# Designing a minibinder for triosephosphate isomerase

A catalytic histidine is the landmark of this site on triosephosphate isomerase, a glycolytic enzyme, here from Enterobacteriaceae. It sits in a loop just beyond one of the target's exposed strands. The binder is a 64-residue miniprotein. All structures here are computer models, and every effect on binding is predicted from them rather than measured.

Target sequence: MRHPLVMGNWKLNGSRHMVHELVSNLRKELAGVAGCAVAIAPPEMYIDMAKREAEGSHIMLGAQNVDLNLSGAFTGETSAAMLKDIGAQYIIIGHSERRTYHKESDELIAKKIRGAERAGPDSGSVHR

Starting binder: MIRVLVTEKKGEINGISVYILRDEDDNIEQLILLDGPDPKFTVSEKDNTIYVRQGDKELEIPLD

Backbone model:
Amino acid sequence: MRHPLVMGNWKLNGSRHMVHELVSNLRKELAGVAGCAVAIAPPEMYIDMAKREAEGSHIMLGAQNVDLNLSGAFTGETSAAMLKDIGAQYIIIGHSERRTYHKESDELIAKKIRGAERAGPDSGSVHR
Amino acid sequence: MIRVLVTEKKGEINGISVYILRDEDDNIEQLILLDGPDPKFTVSEKDNTIYVRQGDKELEIPLD
Repeated sequence: MRHPLVMGNWKLNGSRHMVHELVSNLRKELAGVAGCAVAIAPPEMYIDMAKREAEGSHIMLGAQNVDLNLSGAFTGETSAAMLKDIGAQYIIIGHSERRTYHKESDELIAKKIRGAERAGPDSGSVHR
Repeated sequence: MIRVLVTEKKGEINGISVYILRDEDDNIEQLILLDGPDPKFTVSEKDNTIYVRQGDKELEIPLD
């Protein structure tokens, strides 16, 4: 029997203090299971700390974005391989804010999905 | 393993956007993204419908 996954998307919010407080509080609140799996998606720079703060709990980590390239001359970007390395289990692609504010087209989103799949062992697919 | 999640907005509850995340890999995931730093929502499923609750408010998302 499977349960829904609930993921809290932090958007552009985060600090070391916020990571510690929110993860600590969430660990306490999940002591009584709510019938779903839980993940958080902090800004990429806080995923590693959040993963460490969540150790020993059921809280999973996701990323808010990913670059379509796996490596190379793409200053400032984060690859799916990097996200996998730090223990992220999910990548959000095609969020409406990225479509609106970063002009991510359906074509770019499809390329990001393909790039993320090439970093992992299995091919997911997906759309909008 | 990393799983790719594509968002589809389904509504709002208490001013927070609620999305369903679709994963076509094995057609078994019913994934919900809540836009906010604190996922203090209750989520349940019955009769092919997802119920998202916060406080006295409830959002129903038919999966068709």

In the starting model, binder strand 1 pairs with the target strand running through Tyr90 to Ile93, and binder strand 3 pairs with the one running from Leu5 to Asn9. That histidine is target His95. Every change is made in the binder, and each variant is built from and compared with the reference, the best design so far.

## Leu5Phe and Pro39Ser

Do Leu5Phe and Pro39Ser weaken or strengthen binding? They are predicted to weaken it. Binder Leu5, in strand 1, rests against target Tyr90 and forms backbone hydrogen bonds with Ile91 and Ile93, while the binder's loop residue Pro39 leans on target Leu26. The variant has no reliable placement. The ring may crowd the strand pairing, or serine may be too polar, but the two effects cannot be separated.

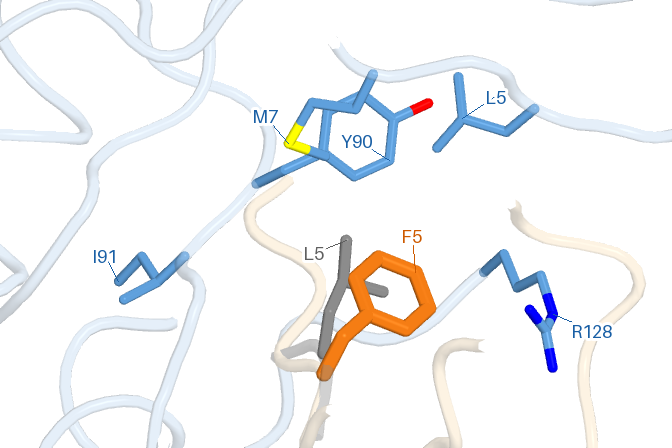
Leu5Phe near target Tyr90 and Ile91, with the old side chain gray, the new one orange and target residues blue. The close-ups each come from a single predicted structure, whose polar contacts are dashed; some don't hold up in repeat predictions, and the text doesn't count them.

## Leu34Val and Asp35Ser

Does the variant with Leu34Val and Asp35Ser lose or gain affinity? It loses predicted affinity. Binder Leu34, in strand 3, touches target Val6 and pairs with the backbone of Met7 and Asn9. Next door, binder Asp35 hydrogen-bonds to target Asn9 and His95 and forms a salt bridge with Lys11. The model cannot place the variant with confidence. Shortening the leucine and removing the charge are both plausible causes.

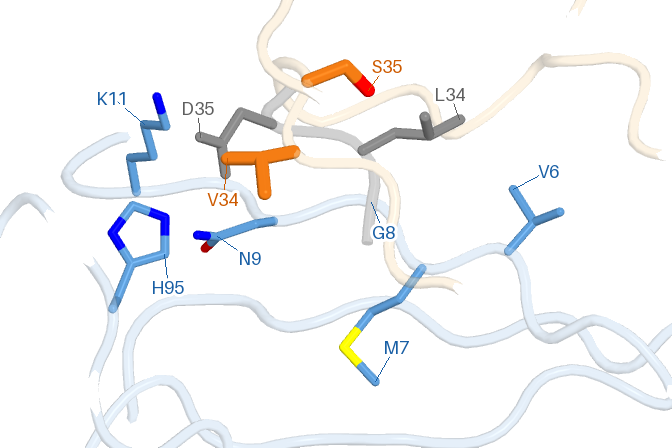
Leu34Val and Asp35Ser beside target Val6, Asn9, Lys11 and His95.

## Ile2Lys and Pro37Asp

What do Ile2Lys and Pro37Asp do to binding? They enhance it in the prediction. Near the binder's start, Ile2 nestles among target Leu83, Lys84, Ala88, Gln89 and Ile91; lysine instead lies against Tyr90 and makes a backbone hydrogen bond with Gln89. In a binder loop, Pro37 covers target Trp10 and Met18, whereas Asp37 bonds through its backbone to Asn13.

The whole binder also shifts. Its Met1 reaches target Lys84 and Ile91, and its Asp35 gains a backbone bond to target Lys11, while other contacts lapse. Neither change can take the credit alone, and both are carried forward.

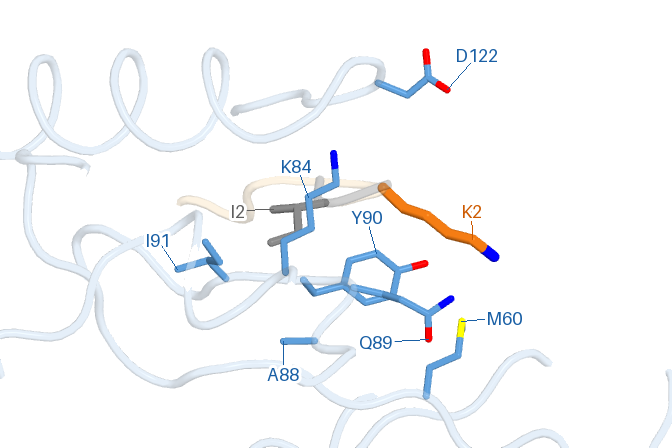
Ile2Lys near target Lys84, Gln89, Tyr90 and Ile91.

## Val6Glu

Is Val6Glu a help, a hindrance or neither? Neither, according to the model. Binder Val6, in strand 1, touches target Ile113, and glutamate does too. Its methylene groups may supply the contact while its charge stays exposed. The reference keeps valine.

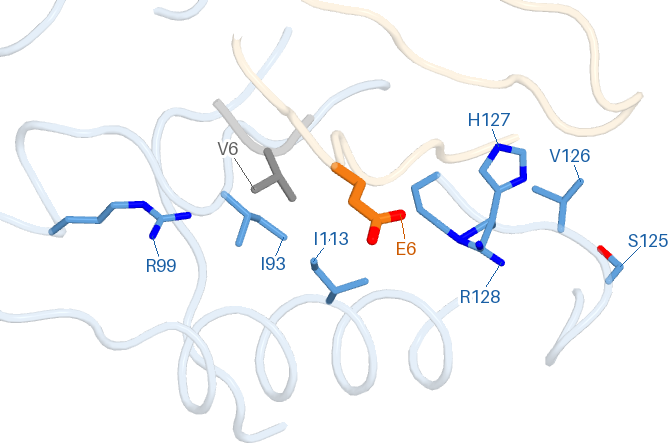
Val6Glu near target Ile93, Arg99 and Ile113.

## Glu24Leu

True or false: with Glu24Leu, the binder no longer binds as well as the reference? False; it is expected to bind about as well. Binder Glu24 lies in a loop without a lasting target contact, and leucine only grazes target Glu117. Elsewhere, binder Pro39 loses touch with target Leu22. The leucine seems to find little to bury itself against, and is not kept.

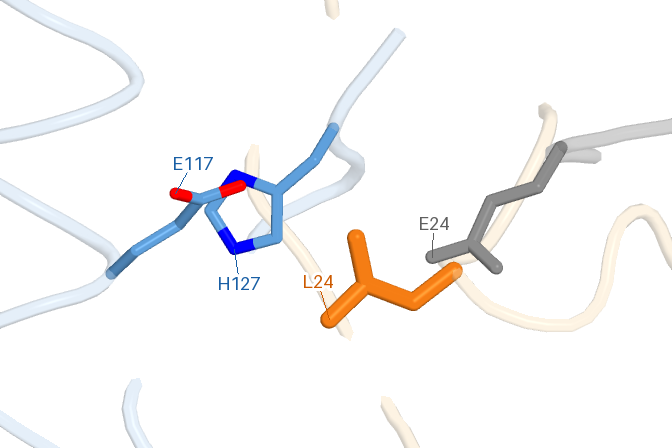
Glu24Leu near target Glu117 and His127, with the old binder laid onto the new pose.

## Ser44Ala and Leu63Pro

Do Ser44Ala and Leu63Pro strengthen or weaken binding? They weaken predicted binding sharply. Binder Ser44, in strand 4, only brushes target Val33, but Leu63, in the binder's tail, sits against target Pro4 and Gly35. No dependable complex emerges. Losing the leucine's nonpolar cover is the likelier cause, though this pair does not establish it.

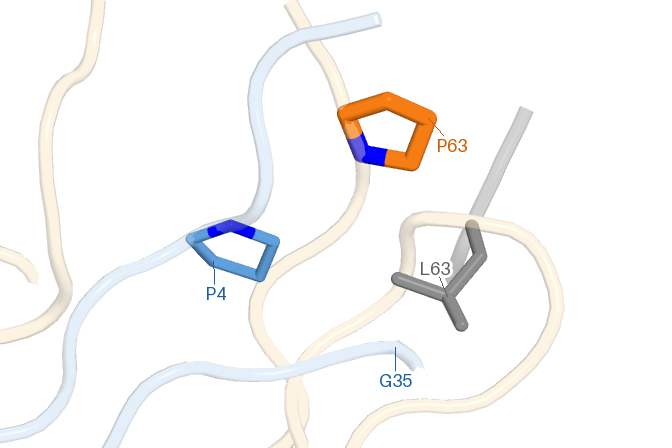
Leu63Pro near target Pro4 and Gly35, with the variant laid onto the earlier design's pose.

## Leu34Phe

Does the Leu34Phe variant lose or gain affinity? It loses a great deal in the prediction. Binder Leu34 fits against target Val6 and Met7 while its backbone pairs with Met7 and Asn9. With phenylalanine, the binder finds no convincing position. Since this change comes alone, it suggests that being hydrophobic is not enough here: a broad, rigid ring probably cannot fit where the strands meet.

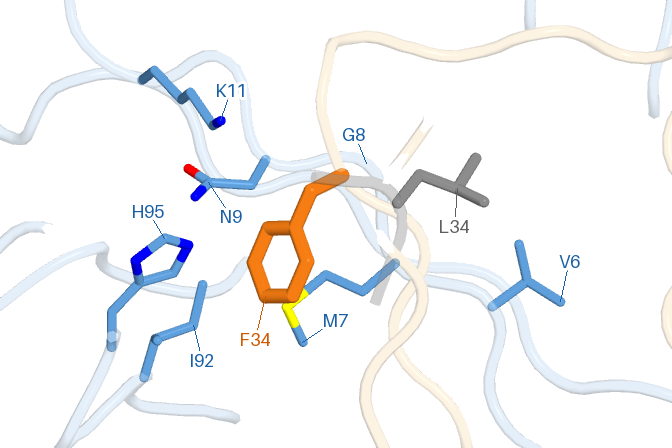
Leu34Phe beside target Val6, Met7, Gly8 and Asn9.

## Tyr19Arg, Phe41Leu and Thr42Val

How do Tyr19Arg, Phe41Leu and Thr42Val affect binding? They are computed to impair it. The binder's loop residue Phe41 spans target Gly8, Leu26, Val38 and Ile40, and leucine reaches only Leu26. Binder Val42, in strand 4, touches target Glu29 as threonine does. In binder strand 2, Tyr19 has no stable contact in this reference, while arginine meets target His95 and hydrogen-bonds to Ser96. The underfilled hydrophobic pocket may outweigh that gain. The reference stands.

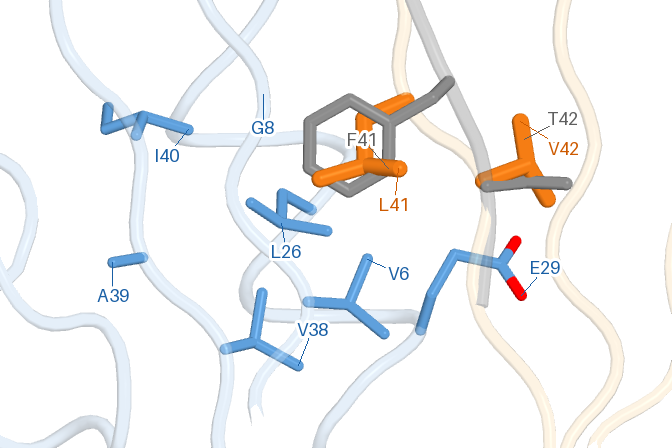
Phe41Leu and Thr42Val near target Gly8, Leu26, Glu29, Val38 and Ile40.

## Ile50Trp

What is your verdict on Ile50Trp: help, hindrance or neither? A major hindrance, the model predicts. Binder Ile50, in strand 5, lies against target Gly35 and Cys36. The tryptophan variant cannot be placed reliably. Its large double ring probably lacks room against this target loop, or disturbs the binder's own packing.

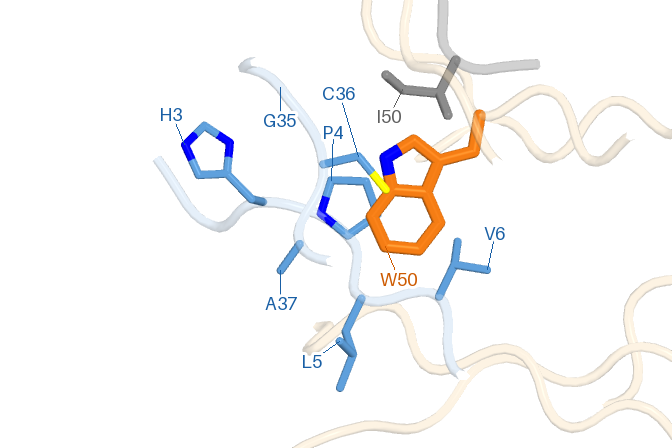
Ile50Trp near target Gly35 and Cys36, with the variant laid onto the earlier design's pose.

## Glu29Gln

True or false: Glu29Gln leaves the binder binding less well? False; it is predicted to bind better. The binder's loop residue Glu29 just skims target Arg2. Glutamine settles against target Arg2 and Pro4 and hydrogen-bonds to the backbone of His3. An amide can donate a hydrogen bond, which a charged carboxylate cannot, and that may explain why it does better even beside an arginine. Gln29 joins the reference.

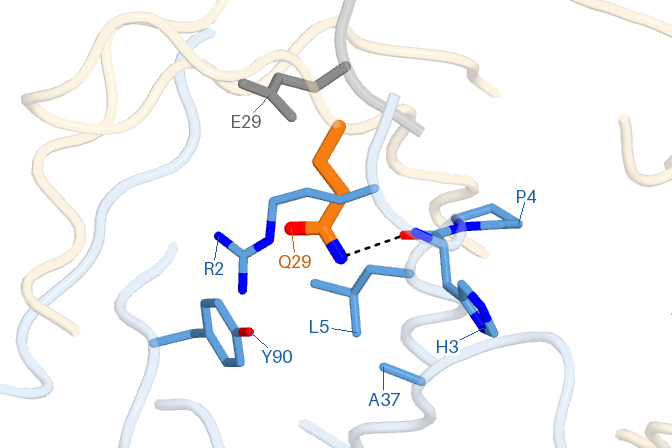
Glu29Gln beside target Arg2, His3 and Pro4, with the old binder laid onto the new pose.

## Phe41Ala and Glu45Asp

Do Phe41Ala and Glu45Asp weaken or strengthen binding? They greatly weaken it in the model. Binder Phe41 fills the pocket around target Leu26, Val38 and Ile40. Binder Glu45, in strand 4, lies along target Val33 and hydrogen-bonds to the backbone of Ala34 and Gly35. The variant's position is uncertain. Alanine would leave the pocket empty and aspartate might fall short of the loop, so either could be responsible.

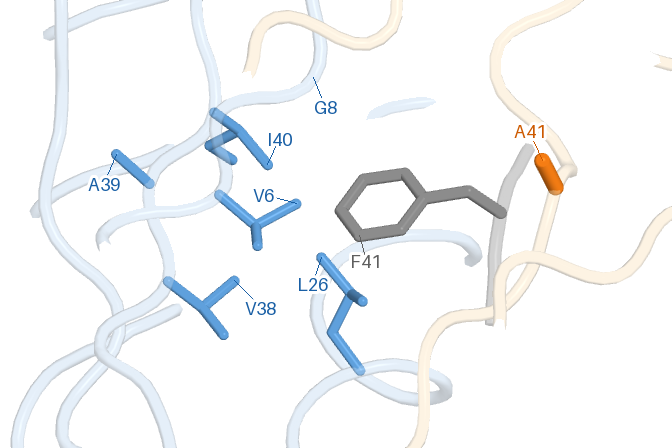
Phe41Ala near target Gly8, Leu26, Val38 and Ile40.

## Lys2Ile and Leu31His

Does the variant with Lys2Ile and Leu31His lose or gain affinity? It gains predicted affinity. Binder Lys2 has no consistent contact in the current reference, whereas the restored isoleucine meets target Leu83, Ala88, Gln89, Tyr90 and Ile91. In binder strand 3, His31 touches target Leu5 as leucine does. Binder Tyr19 also regains target His95 and Ser96, while binder Asp37 loses its bond to target Asn13.

Refilling the largely nonpolar patch is a plausible reason, and it hints that the earlier gain with Ile2Lys and Pro37Asp did not depend on lysine. Neither change is isolated, and both are kept.

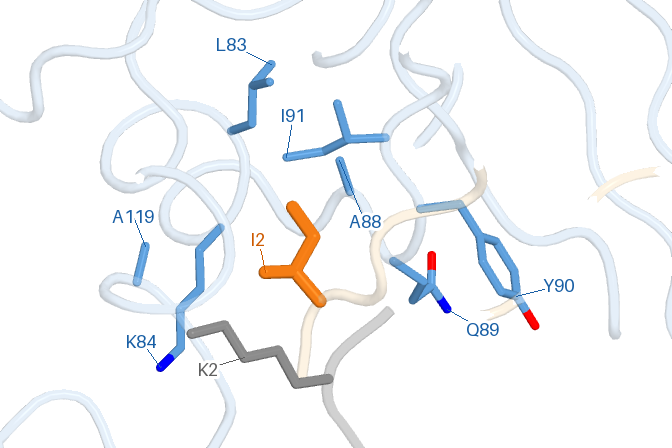
Lys2Ile among target Leu83, Ala88, Tyr90 and Ile91, with the old binder laid onto the new pose.

## Gly36Pro

What does Gly36Pro do to binding? It impairs modelled binding. At this binder loop position, glycine and proline both only graze target Asn9 and Lys11. The variant even gains a salt bridge from binder Asp37 to target Lys11, so the contacts do not explain the loss. Perhaps the loop needs backbone angles that proline cannot adopt. Glycine stays.

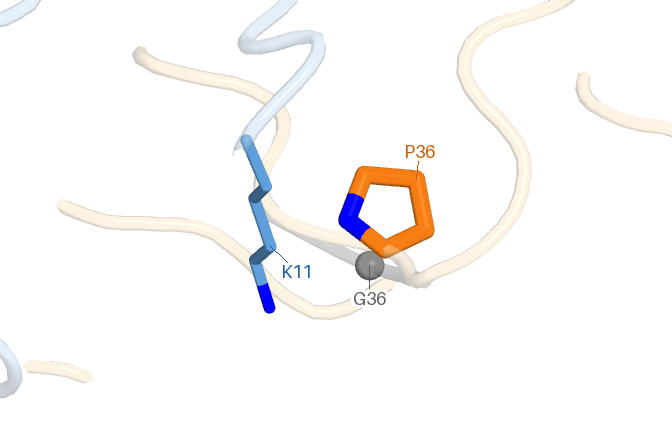
Gly36Pro beside target Lys11.

## Gln30Asn

Would you call Gln30Asn a help, a hindrance or neither? Neither, really, in the prediction. Just before binder strand 3, both residues touch target Pro4 and form a backbone hydrogen bond with target Leu5. That bond does not need a long side chain, which may be why shortening it matters little. The reference keeps glutamine.

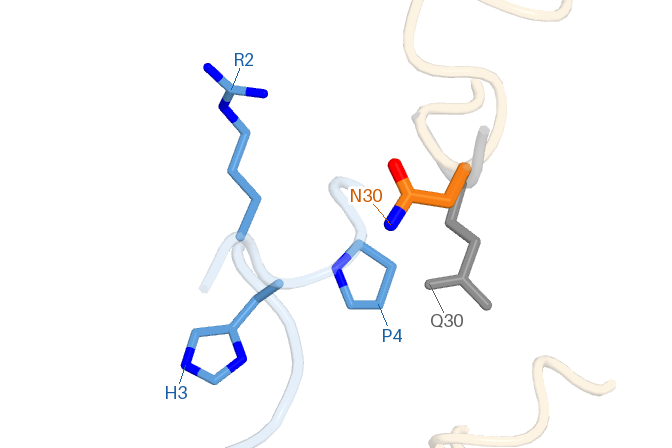
Gln30Asn near target Arg2, His3 and Pro4.

## Val4Ala and Asp37Gln

True or false: with Val4Ala and Asp37Gln, the binder binds less well? False; expected binding is about the same. Binder Val4, in strand 1, touches target Ile93 and Ile113, and alanine retains only Ile113. Binder Asp37 now merely skims target Lys11 and Asn13, and glutamine skims Asn13. Both positions appear tolerant, unless their effects cancel. Neither change is kept.

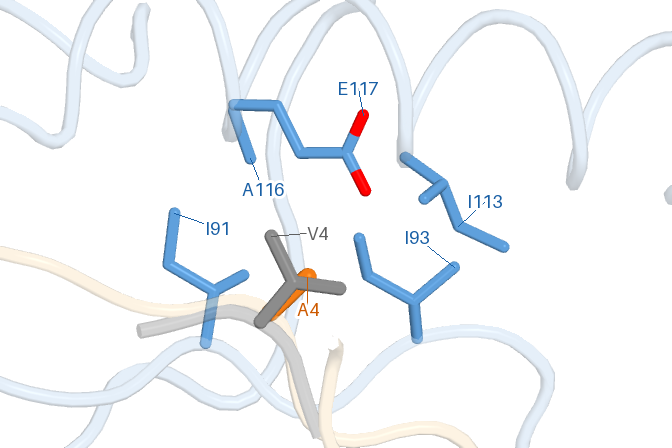
Val4Ala near target Ile93, Ile113 and Ala116.

## Val6Gln, Glu24Lys and Lys40Phe

Do Val6Gln, Glu24Lys and Lys40Phe weaken or strengthen binding? Neither; predicted binding holds steady. Binder Gln6 has a looser hold on target Ile113 than valine. Binder Lys24 turns a like-charge approach to target Glu117 into a salt bridge. In a binder loop, Lys40 touches target Leu22, and phenylalanine extends this to Met18 and Glu21, though binder Pro39 loses that leucine. Gains and losses may balance, and the reference is unchanged.

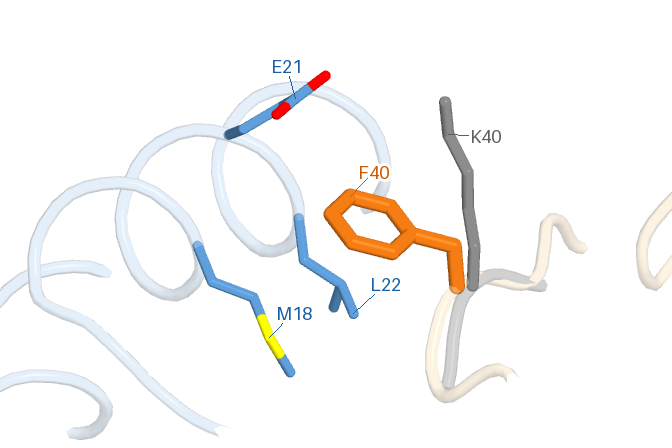
Lys40Phe near target Met18, Glu21 and Leu22.

## Leu34Ile and Val43Ile

Does the variant with Leu34Ile and Val43Ile lose or gain affinity? It loses heavily in the computation. Binder Ile34 keeps the backbone bonds to target Met7 and Asn9 but gives up leucine's contact with Val6. In binder strand 4, Val43 fits among target Leu30, Val33 and Val38, whereas isoleucine meets Val6 instead. The binder shifts, and its Asp35 loses a backbone bond to target Lys11 and its packing against His95. Small differences in shape seem to matter here, although either change could be the cause.

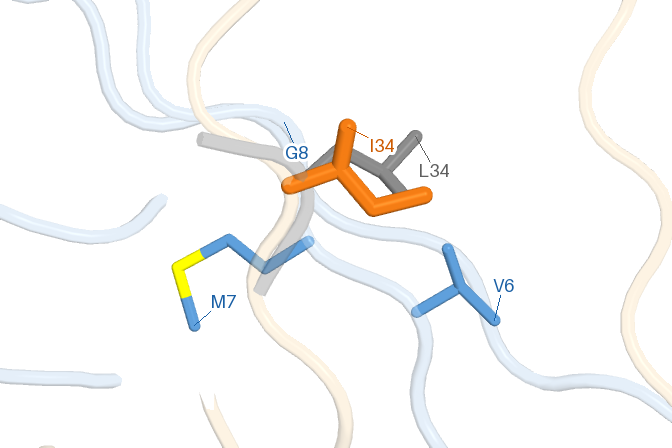
Leu34Ile beside target Val6, Met7 and Gly8.

## Ile32Pro and Leu63Asn

How do Ile32Pro and Leu63Asn affect binding? They are predicted to impair it severely. Binder Ile32, in strand 3, forms backbone hydrogen bonds with target Leu5 and Met7. Proline, which has no backbone NH, touches target Val6 but keeps only the Met7 bond, and binder Gln30 also loses its bond to target Leu5. Binder Asn63 retains target Gly35 but lets go of Pro4. Frayed strand pairing is a likely cause, and the polar tail may add to it.

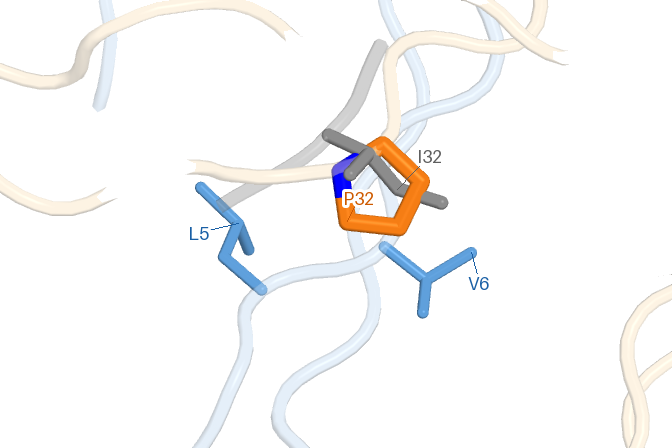
Ile32Pro beside target Leu5 and Val6.

## Ser17Lys, Tyr19Val and Ile32Leu

Are Ser17Lys, Tyr19Val and Ile32Leu a help, a hindrance or neither? A help, by the model's estimate. In binder strand 2, position 17 has no lasting target contact with either residue, and Val19 gives up tyrosine's contacts with target His95 and Ser96. Binder Leu32 preserves the backbone bonds to target Leu5 and Met7. Elsewhere, binder Thr7 settles against target Gly94, and binder Leu34 against target Gly8. The strands may seat more closely, but the contacts single out no one change. All three are kept.

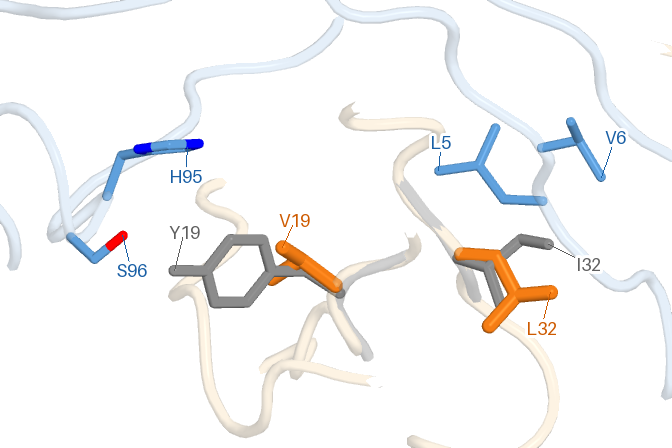
Ile32Leu and Tyr19Val near target Leu5, Val6, His95 and Ser96.

## What this target wants from a binder

The best design carries Ser17Lys, Tyr19Val, Glu29Gln, Leu31His, Ile32Leu and Pro37Asp, with Ile2 restored. It is predicted to bind far better than the start, and its interface is modelled with confidence.

Final binder: MIRVLVTEKKGEINGIKVVILRDEDDNIQQHLLLDGDDPKFTVSEKDNTIYVRQGDKELEIPLD

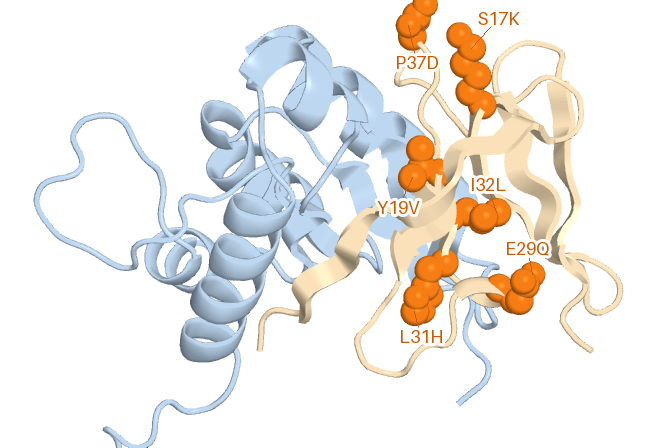
The final complex, with the target pale blue, the binder pale orange and side chains that differ from the start as orange spheres.

The predictions favor two intact strand pairings: binder residues 3 to 7 along target Gln89 to Ile93, and binder residues 30 to 34 along target Leu5 to Asn9. Around them, they favor closely fitted nonpolar side chains. Binder Leu34 belongs against target Val6, and binder Phe41 in the pocket formed by target Leu26, Val38 and Ile40. The binder's Ile2, Leu5, Val43, Ile50 and Leu63 complete this packing, although among these only position 50 is tested alone.

The favored polar groups have specific partners. Binder Asp35 reaches target Asn9, Lys11 and His95, and binder Glu45 reaches the backbone of target Ala34 and Gly35. A neutral amide at binder position 29 does better than an acid, although its contacts are not evident in the final model. Binder positions 6, 24 and 30 tolerate the substitutions tried.

The predictions argue against bulky rings at binder positions 34 and 50 and proline at 36. Less directly, they argue against proline in the paired strand and a smaller residue at 41. A new salt bridge or a wider contact does not by itself improve predicted binding.